The binder covers a largely helical surface of the bacterial UPF0342 protein LRC_11170. A nonpolar patch of phenylalanine, leucine and isoleucine lies within it, bordered by glutamines, acidic side chains and a short loop. The binder, a 69-residue minibinder, meets this surface mainly through its first and third helices. All structures and outcomes here are computed predictions about the interface, not measurements.

Target sequence: MINIYDTANQMEQDLRKTSQYQELKTAYEALKADETAFRCFNEIHSLQEELQKKQMSGQKPTEDDFKKLQDLGKEADGYETLQTLMQKEQALSMMMDELSKIIFRPIQELYKD

Starting binder: SRIKDMIMELMSDTFAAQSADEVFALMKEADRIERVVDESGDPDADKYRKLLILLRYFLTTALIRFLAQ

Folding the sequences together gives this model.
């Protein structure tokens, strides 16, 4: 008898062993140890949250928002640890998207015309 | 400039995205804009490329959020 939750728990354990996860974890620890890069990382996420809240309230990005992002993009380019983290996050996101497609395939096939 | 207008639109669309499919479409748009930047000779090209890296990062984090829903 198949217990799908045992399979899901095994997948979670296997995910932790992938190169994508391990390399992202290593990159994040290196970023945290790089104090100035980590401060820049936190500024980036603070601005992301601010702009997301603006969009939720119906506000469009302004010229000032563009300038802030441009300045942060220039600063972030100077931090190798932050650039590495961004690359490793992209790799992980691609794997997670593929896993999602595999999991939902039987449902998508059921409703396929 | 035309490139700045394209990036402003991408920026607005990035924070308005509501699905993984929209994220992937915007990733392709970012790639297209970067090619325009690379071919342009624009004196601000380096600034635009660095901003595009940041916008791709925001799209990556949005993708993870949408997949977790």
């Amino acid at each position: 008898m198949i217990n799908i939750y045992d399979t899901a728990n095994q997948m979670e354990q296997d995910l932790r062993k992938t190169s994508q996860y391990q390399e992202l974890k290593t990159a994040y620890e290196a970023l945290k140890a790089d104090e100035t890069a980590f401060r820049c990382f936190n500024e980036i996420h603070s601005l992301q949250e601010e702009l997301q809240k603006k969009q939720m309230s119906g506000q469009k990005p302004t010229e000032d928002d563009f300038k802030k992002l441009q300045d942060l993009g220039k600063e972030a380019d100077g931090y190798e640890t932050l650039q590495t983290l961004m690359q490793k996050e992209q790799a992980l996101s691609m794997m997670m998207d593929e896993l999602s497609k595999i999991i939902f395939r039987p449902i998508q096939e059921l409703y396929k015309d | 400039s035309r490139i700045k207008d394209m990036i402003m639109e991408l920026m607005s669309d990035t924070f308005a995205a509501q699905s993984a499919d929209e994220v992937f479409a915007l990733m392709k748009e970012a790639d297209r804009i970067e090619r325009v930047v690379d071919e342009s000779g624009d004196p601000d090209a380096d600034k635009y490329r660095k901003l595009l890296i940041l916008l791709r990062y925001f799209l990556t984090t949005a993708l993870i959020r949408f997949l977790a829903q």

Each candidate makes one swap in the binder and is compared with the best design so far.

## Candidate 1: I53K

Frankly, the I53K swap looks like a wash in the prediction. On helix 3, the isoleucine only grazes target Q83 and M86. Lysine makes a salt bridge to target D77 and a hydrogen bond to Q83, while binder I64 loses contact with target M96. The new polar links bring no net gain, so isoleucine stays.

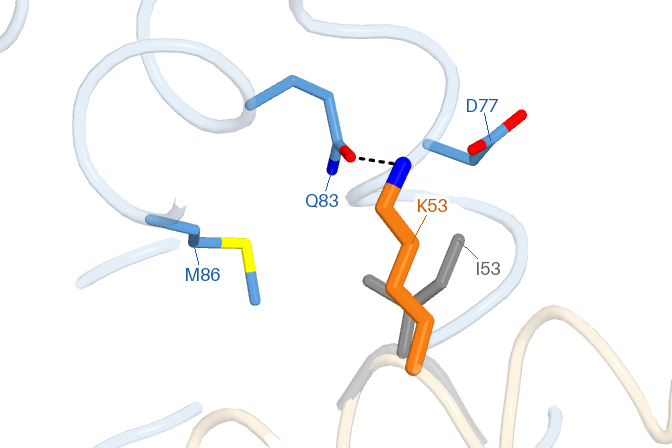
I53K with target D77, Q83 and M86, showing the old side chain in gray, the new one in orange and target residues in blue. Only one of the repeated predictions is pictured each time, with dashes for its possible hydrogen bonds; the text counts only contacts that most of the models share.

## Candidate 2: Y57F

Were the binder to take on Y57F, the predicted result would be weaker binding. This helix 3 tyrosine rests against target I44, H45, M86 and E89, hydrogen-bonding to H45 and E89. Phenylalanine keeps most of the packing and reaches target F41, but forms neither bond. The bond from binder T61 to target Q48 also goes. The missing hydroxyl is the likely cause.

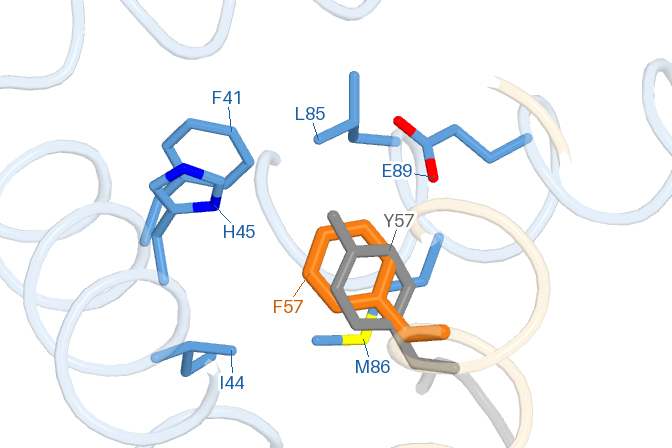
Y57F among target F41, I44, H45, M86 and E89.

## Candidate 3: T60N

Built from the starting design, the T60N variant is predicted to bind neither more strongly nor more weakly. Threonine on helix 3 leans on target E89. Asparagine hydrogen-bonds to that residue's backbone and to target S93, and touches Q90. Binder Y57 loses contact with target I44, which may offset these gains.

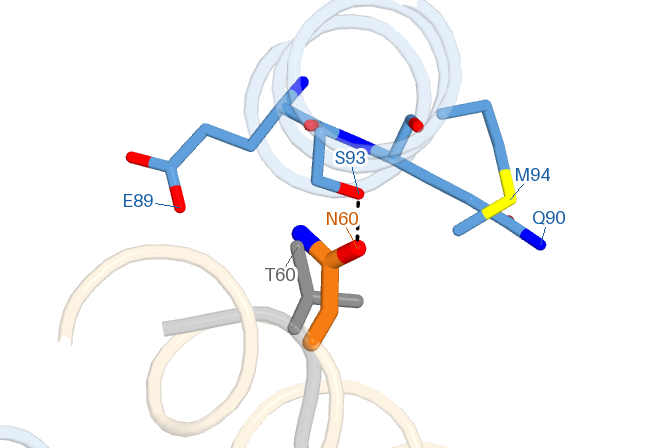
T60N beside target E89, Q90 and S93.

## Candidate 4: K47S

For K47S, the predicted call is enhanced binding. Lysine on helix 3 simply lies against target Q70, whereas serine keeps that contact and adds a hydrogen bond. Binder M8 also reaches target T62, and binder K50 reaches target K74. A short polar side chain probably lets this region settle more snugly. K47S is carried forward.

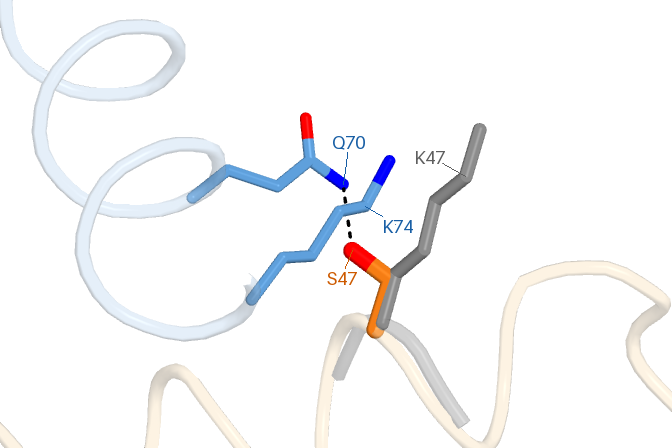
K47S with target Q70 and K74.

## Candidate 5: M8W

The M8W form is expected to grip the target less tightly. Methionine on helix 1 fits against target T62, E63 and F66. Tryptophan keeps all three and adds target P61, but binder M11, F15 and S47 lose packing with target D65, Q55 and Q70, respectively. The bulky ring seems to be accommodated at the expense of the wider fit.

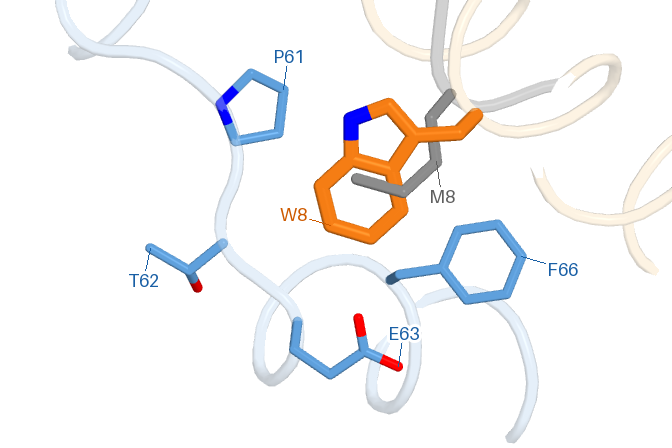
M8W against target P61, T62, E63 and F66.

## Candidate 6: R65Q

In the model, variant R65Q behaves much like the best design so far. Arginine and glutamine both merely brush target Q52 from the end of helix 3, suggesting that the positive charge does little for the interface. Arginine stays.

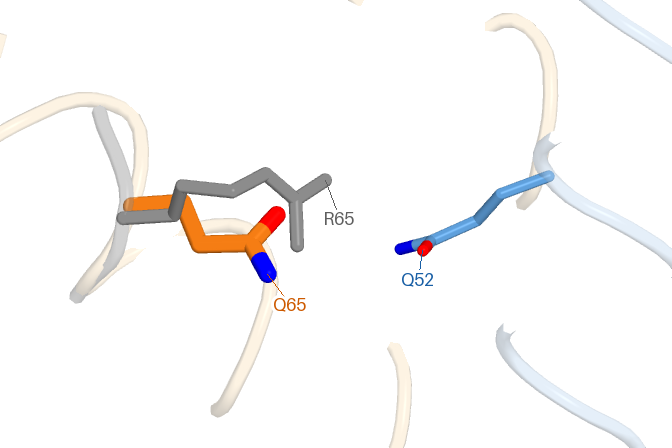
R65Q near target Q52.

## Candidate 7: Y57F with S47

The Y57F swap, now alongside binder S47, looks like a step backward in the prediction. Again the hydrogen bonds to target H45 and E89 disappear, binder T61 loses its bond to target Q48, and binder I64 leaves target M96. The same result in two backgrounds strengthens the case for the hydroxyl.

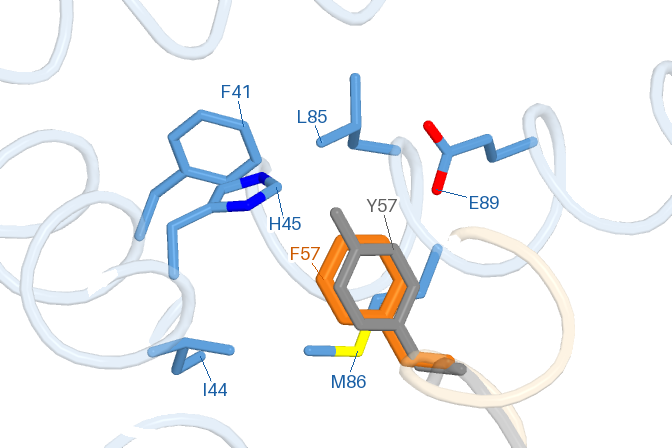
Y57F with target F41, I44, H45, M86 and E89.

## Candidate 8: Y57L

Were the binder to adopt Y57L, a large loss of binding would be expected. Of tyrosine's four target partners, leucine retains only M86, and it makes no hydrogen bonds. Binder M8, T61 and I64 each lose a contact too. Since phenylalanine costs less, the ring's reach and packing probably matter in addition to the hydroxyl.

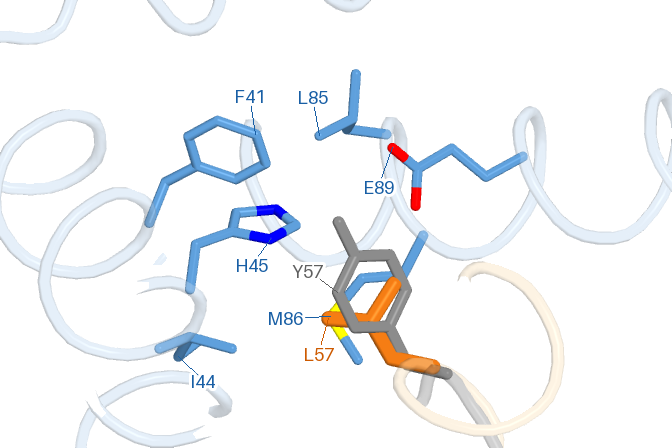
Y57L among target F41, I44, H45, M86 and E89.

## Candidate 9: L51D

Made from the best design so far, the L51D variant is predicted to be the weaker binder. Binder L51, on helix 3, covers target F66, L69 and Q70. Aspartate touches the same residues and even hydrogen-bonds to Q70, but placing a charge against nonpolar side chains probably costs more than that bond repays. Among several other shifts, binder L55 gains target L69 and binder Y48 loses target F66.

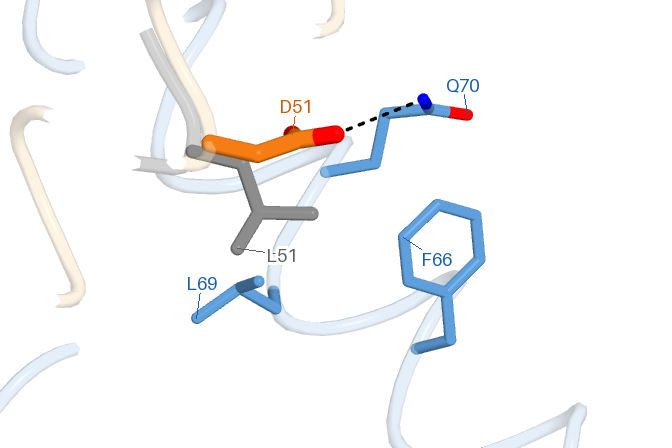
L51D against target F66, L69 and Q70.

## Candidate 10: F15H

The predicted call on F15H is essentially unchanged binding. This helix 1 phenylalanine spans target Q48, L51, Q52 and Q55. Histidine holds all but Q48, and binder L55 picks up target L69. A smaller, more polar ring appears acceptable on this glutamine-rich stretch, though the swap is not kept.

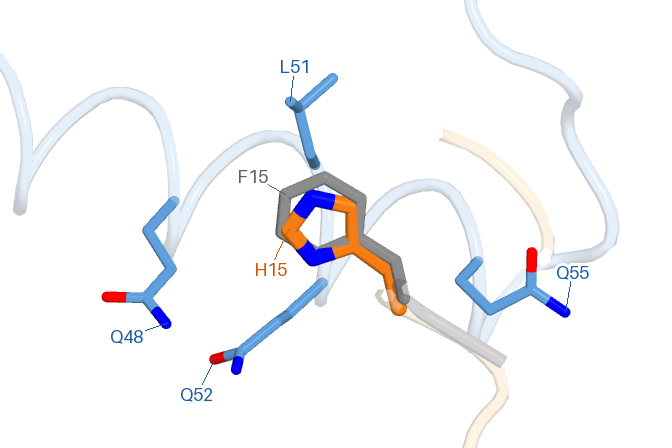
F15H beside target Q48, L51, Q52 and Q55.

## Candidate 11: M8E

The M8E form has a looser predicted grip on the target. Glutamate keeps methionine's contact with target F66, but gives up packing with T62 and E63 and brings its negative charge close to E63. Binder Y48 and L51 also lose target F66 and Q70, respectively. Repulsion and poorer packing plausibly both contribute.

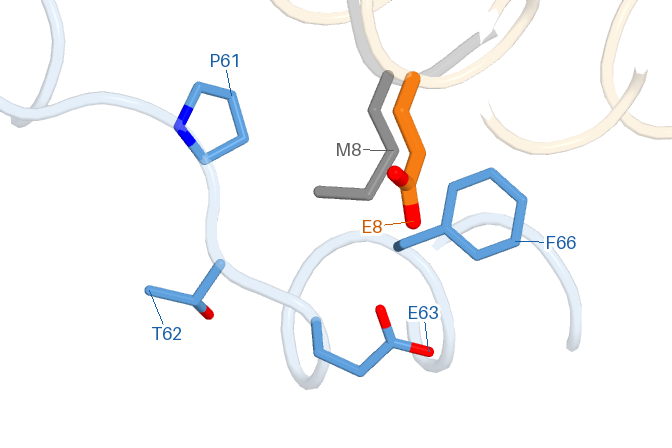
M8E with target P61, T62, E63 and F66.

## Candidate 12: S47M

Variant S47M behaves as a compromised binder in the model. Methionine still touches target Q70 but lacks serine's hydrogen bond. Binder M8 also loses target T62 and E63, and binder Y48 loses target F66. With both lysine and methionine behind serine, this position seems to suit a small hydrogen-bonding residue.

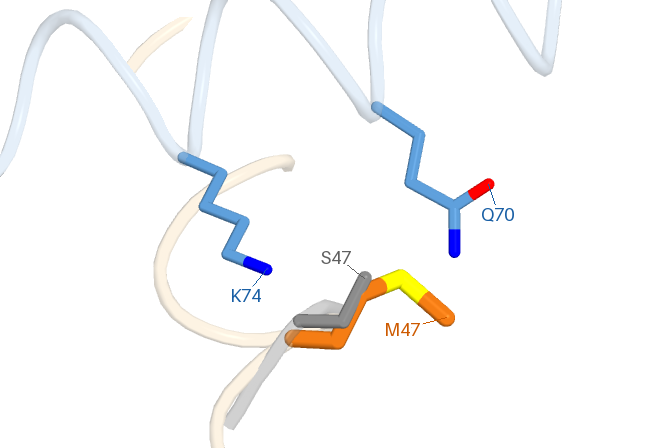
S47M near target Q70 and K74.

## Candidate 13: K4Q

As computed, the K4Q swap looks like an even trade. Lysine on helix 1 forms a salt bridge with target E63 and lies against F66, while glutamine keeps only the F66 contact. The bridge apparently adds little, as is common where water competes for charged groups.

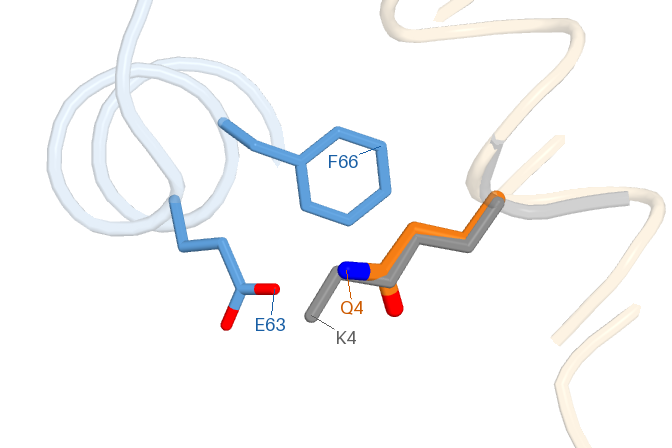
K4Q with target E63 and F66.

## Candidate 14: A16Q

Were the binder to carry A16Q, predicted binding would stay about the same. Alanine on helix 1 touches target Q55, and glutamine does likewise without adding a hydrogen bond. There seems to be room for a longer, flexible side chain, but no reward for it.

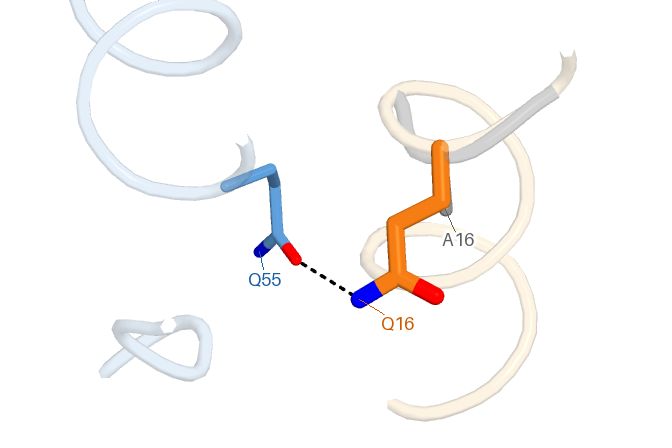
A16Q beside target Q55.

## Candidate 15: A16I

The A16I variant, built from the best design so far, is computed to bind more weakly. Isoleucine keeps alanine's contact with target Q55, and binder S12 even gains hydrogen bonds to that residue, so the contacts do not explain the loss. Since glutamine is tolerated, branching next to the helix backbone is a likelier problem than size alone.

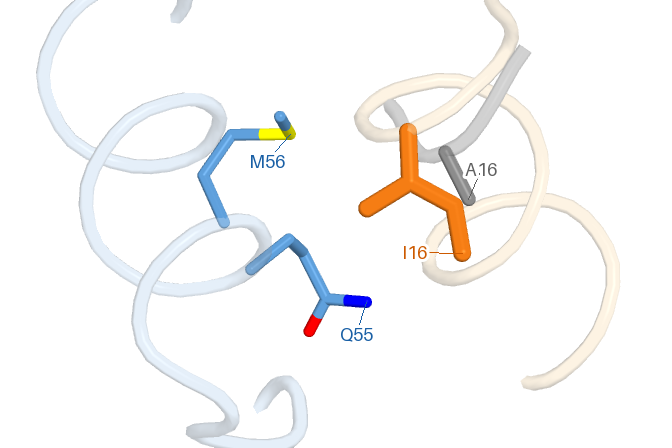
A16I with target Q55 and M56.

## Candidate 16: L51M

For L51M, the prediction is stronger binding. Methionine covers target F66, L69 and Q70, just as leucine does. Binder L55 gains target L69, while binder M8, S47 and K50 each shed a packing contact. The L55 contact also appears with L51D and F15H, so it cannot alone explain the gain. A flexible, nonpolar chain may simply conform better to this patch. L51M is carried forward with K47S.

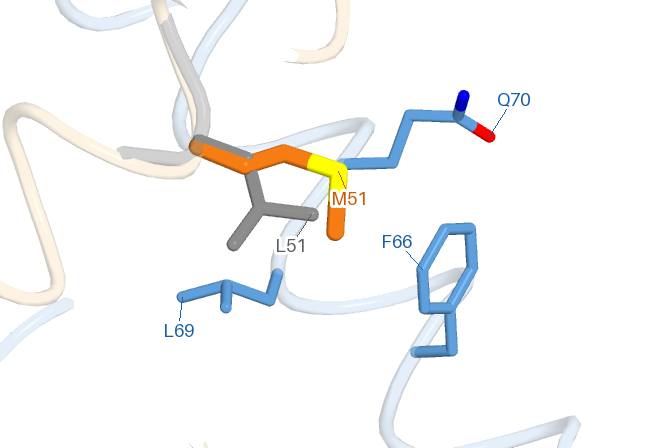
L51M against target F66, L69 and Q70.

## Candidate 17: F24Y

The F24Y form is modelled to grip the target about as tightly as the best design so far. From helix 2, either ring touches target D97, and tyrosine adds a hydrogen bond to it. Binder Y57, T60 and L63 lose packing with target I44, E89 and S93, respectively, perhaps cancelling the benefit.

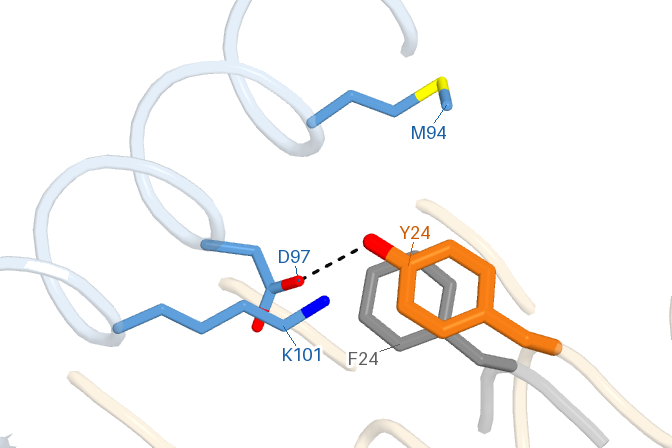
F24Y near target M94, D97 and K101.

## Candidate 18: K50D

Variant K50D behaves, by prediction, as an equivalent binder. Lysine on helix 3 lies against target G73 and forms a salt bridge with D77. Aspartate replaces that bridge with a close pair of like charges, yet also touches target K74, whose positive charge may compensate. Binder I53 gains packing with target M86 as well. Lysine stays.

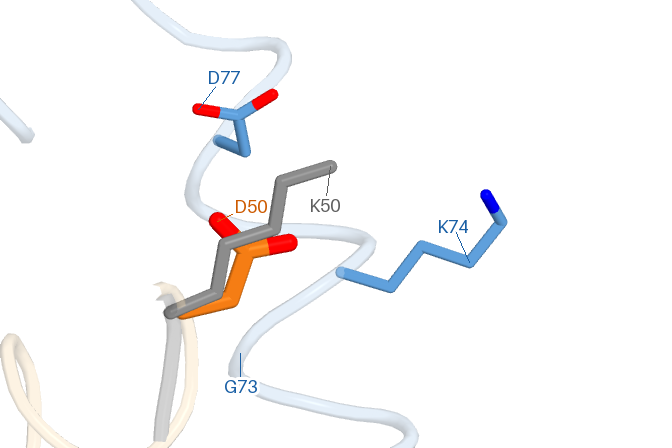
K50D with target G73, K74 and D77.

## The best design and what the target wants

The best design combines K47S and L51M. It is predicted to bind far better than the start, and its interface is modelled with confidence.

Final binder: SRIKDMIMELMSDTFAAQSADEVFALMKEADRIERVVDESGDPDADSYRKMLILLRYFLTTALIRFLAQ

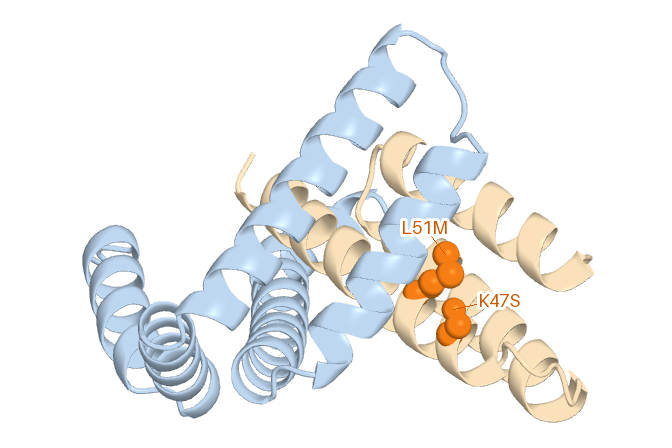
The final complex, with the target in pale blue, the binder in pale orange and the side chains changed by K47S and L51M as orange spheres.

The predictions favor an interface built around binder helix 3. Position 57 wants tyrosine, with its ring against target I44 and M86 and hydrogen bonds to target H45 and E89. Position 51 wants a nonpolar side chain over target F66 and L69, with methionine the best of those tried. Position 47 does best with a small serine bonding to target Q70. On helix 1, methionine is preferred at position 8, beside target T62 and F66. Binder M11, L54 and F58 also pack broadly against the target, although no swap tests them.

Binder positions 4, 15, 24, 50, 53, 60 and 65 each tolerate the one alternative tried, and an added hydrogen bond or salt bridge does not reliably improve predicted binding. The predictions argue against removing the hydroxyl or ring at binder position 57, placing an acid at 8 or 51, crowding 8 with tryptophan, using a long side chain at 47, or putting isoleucine at 16.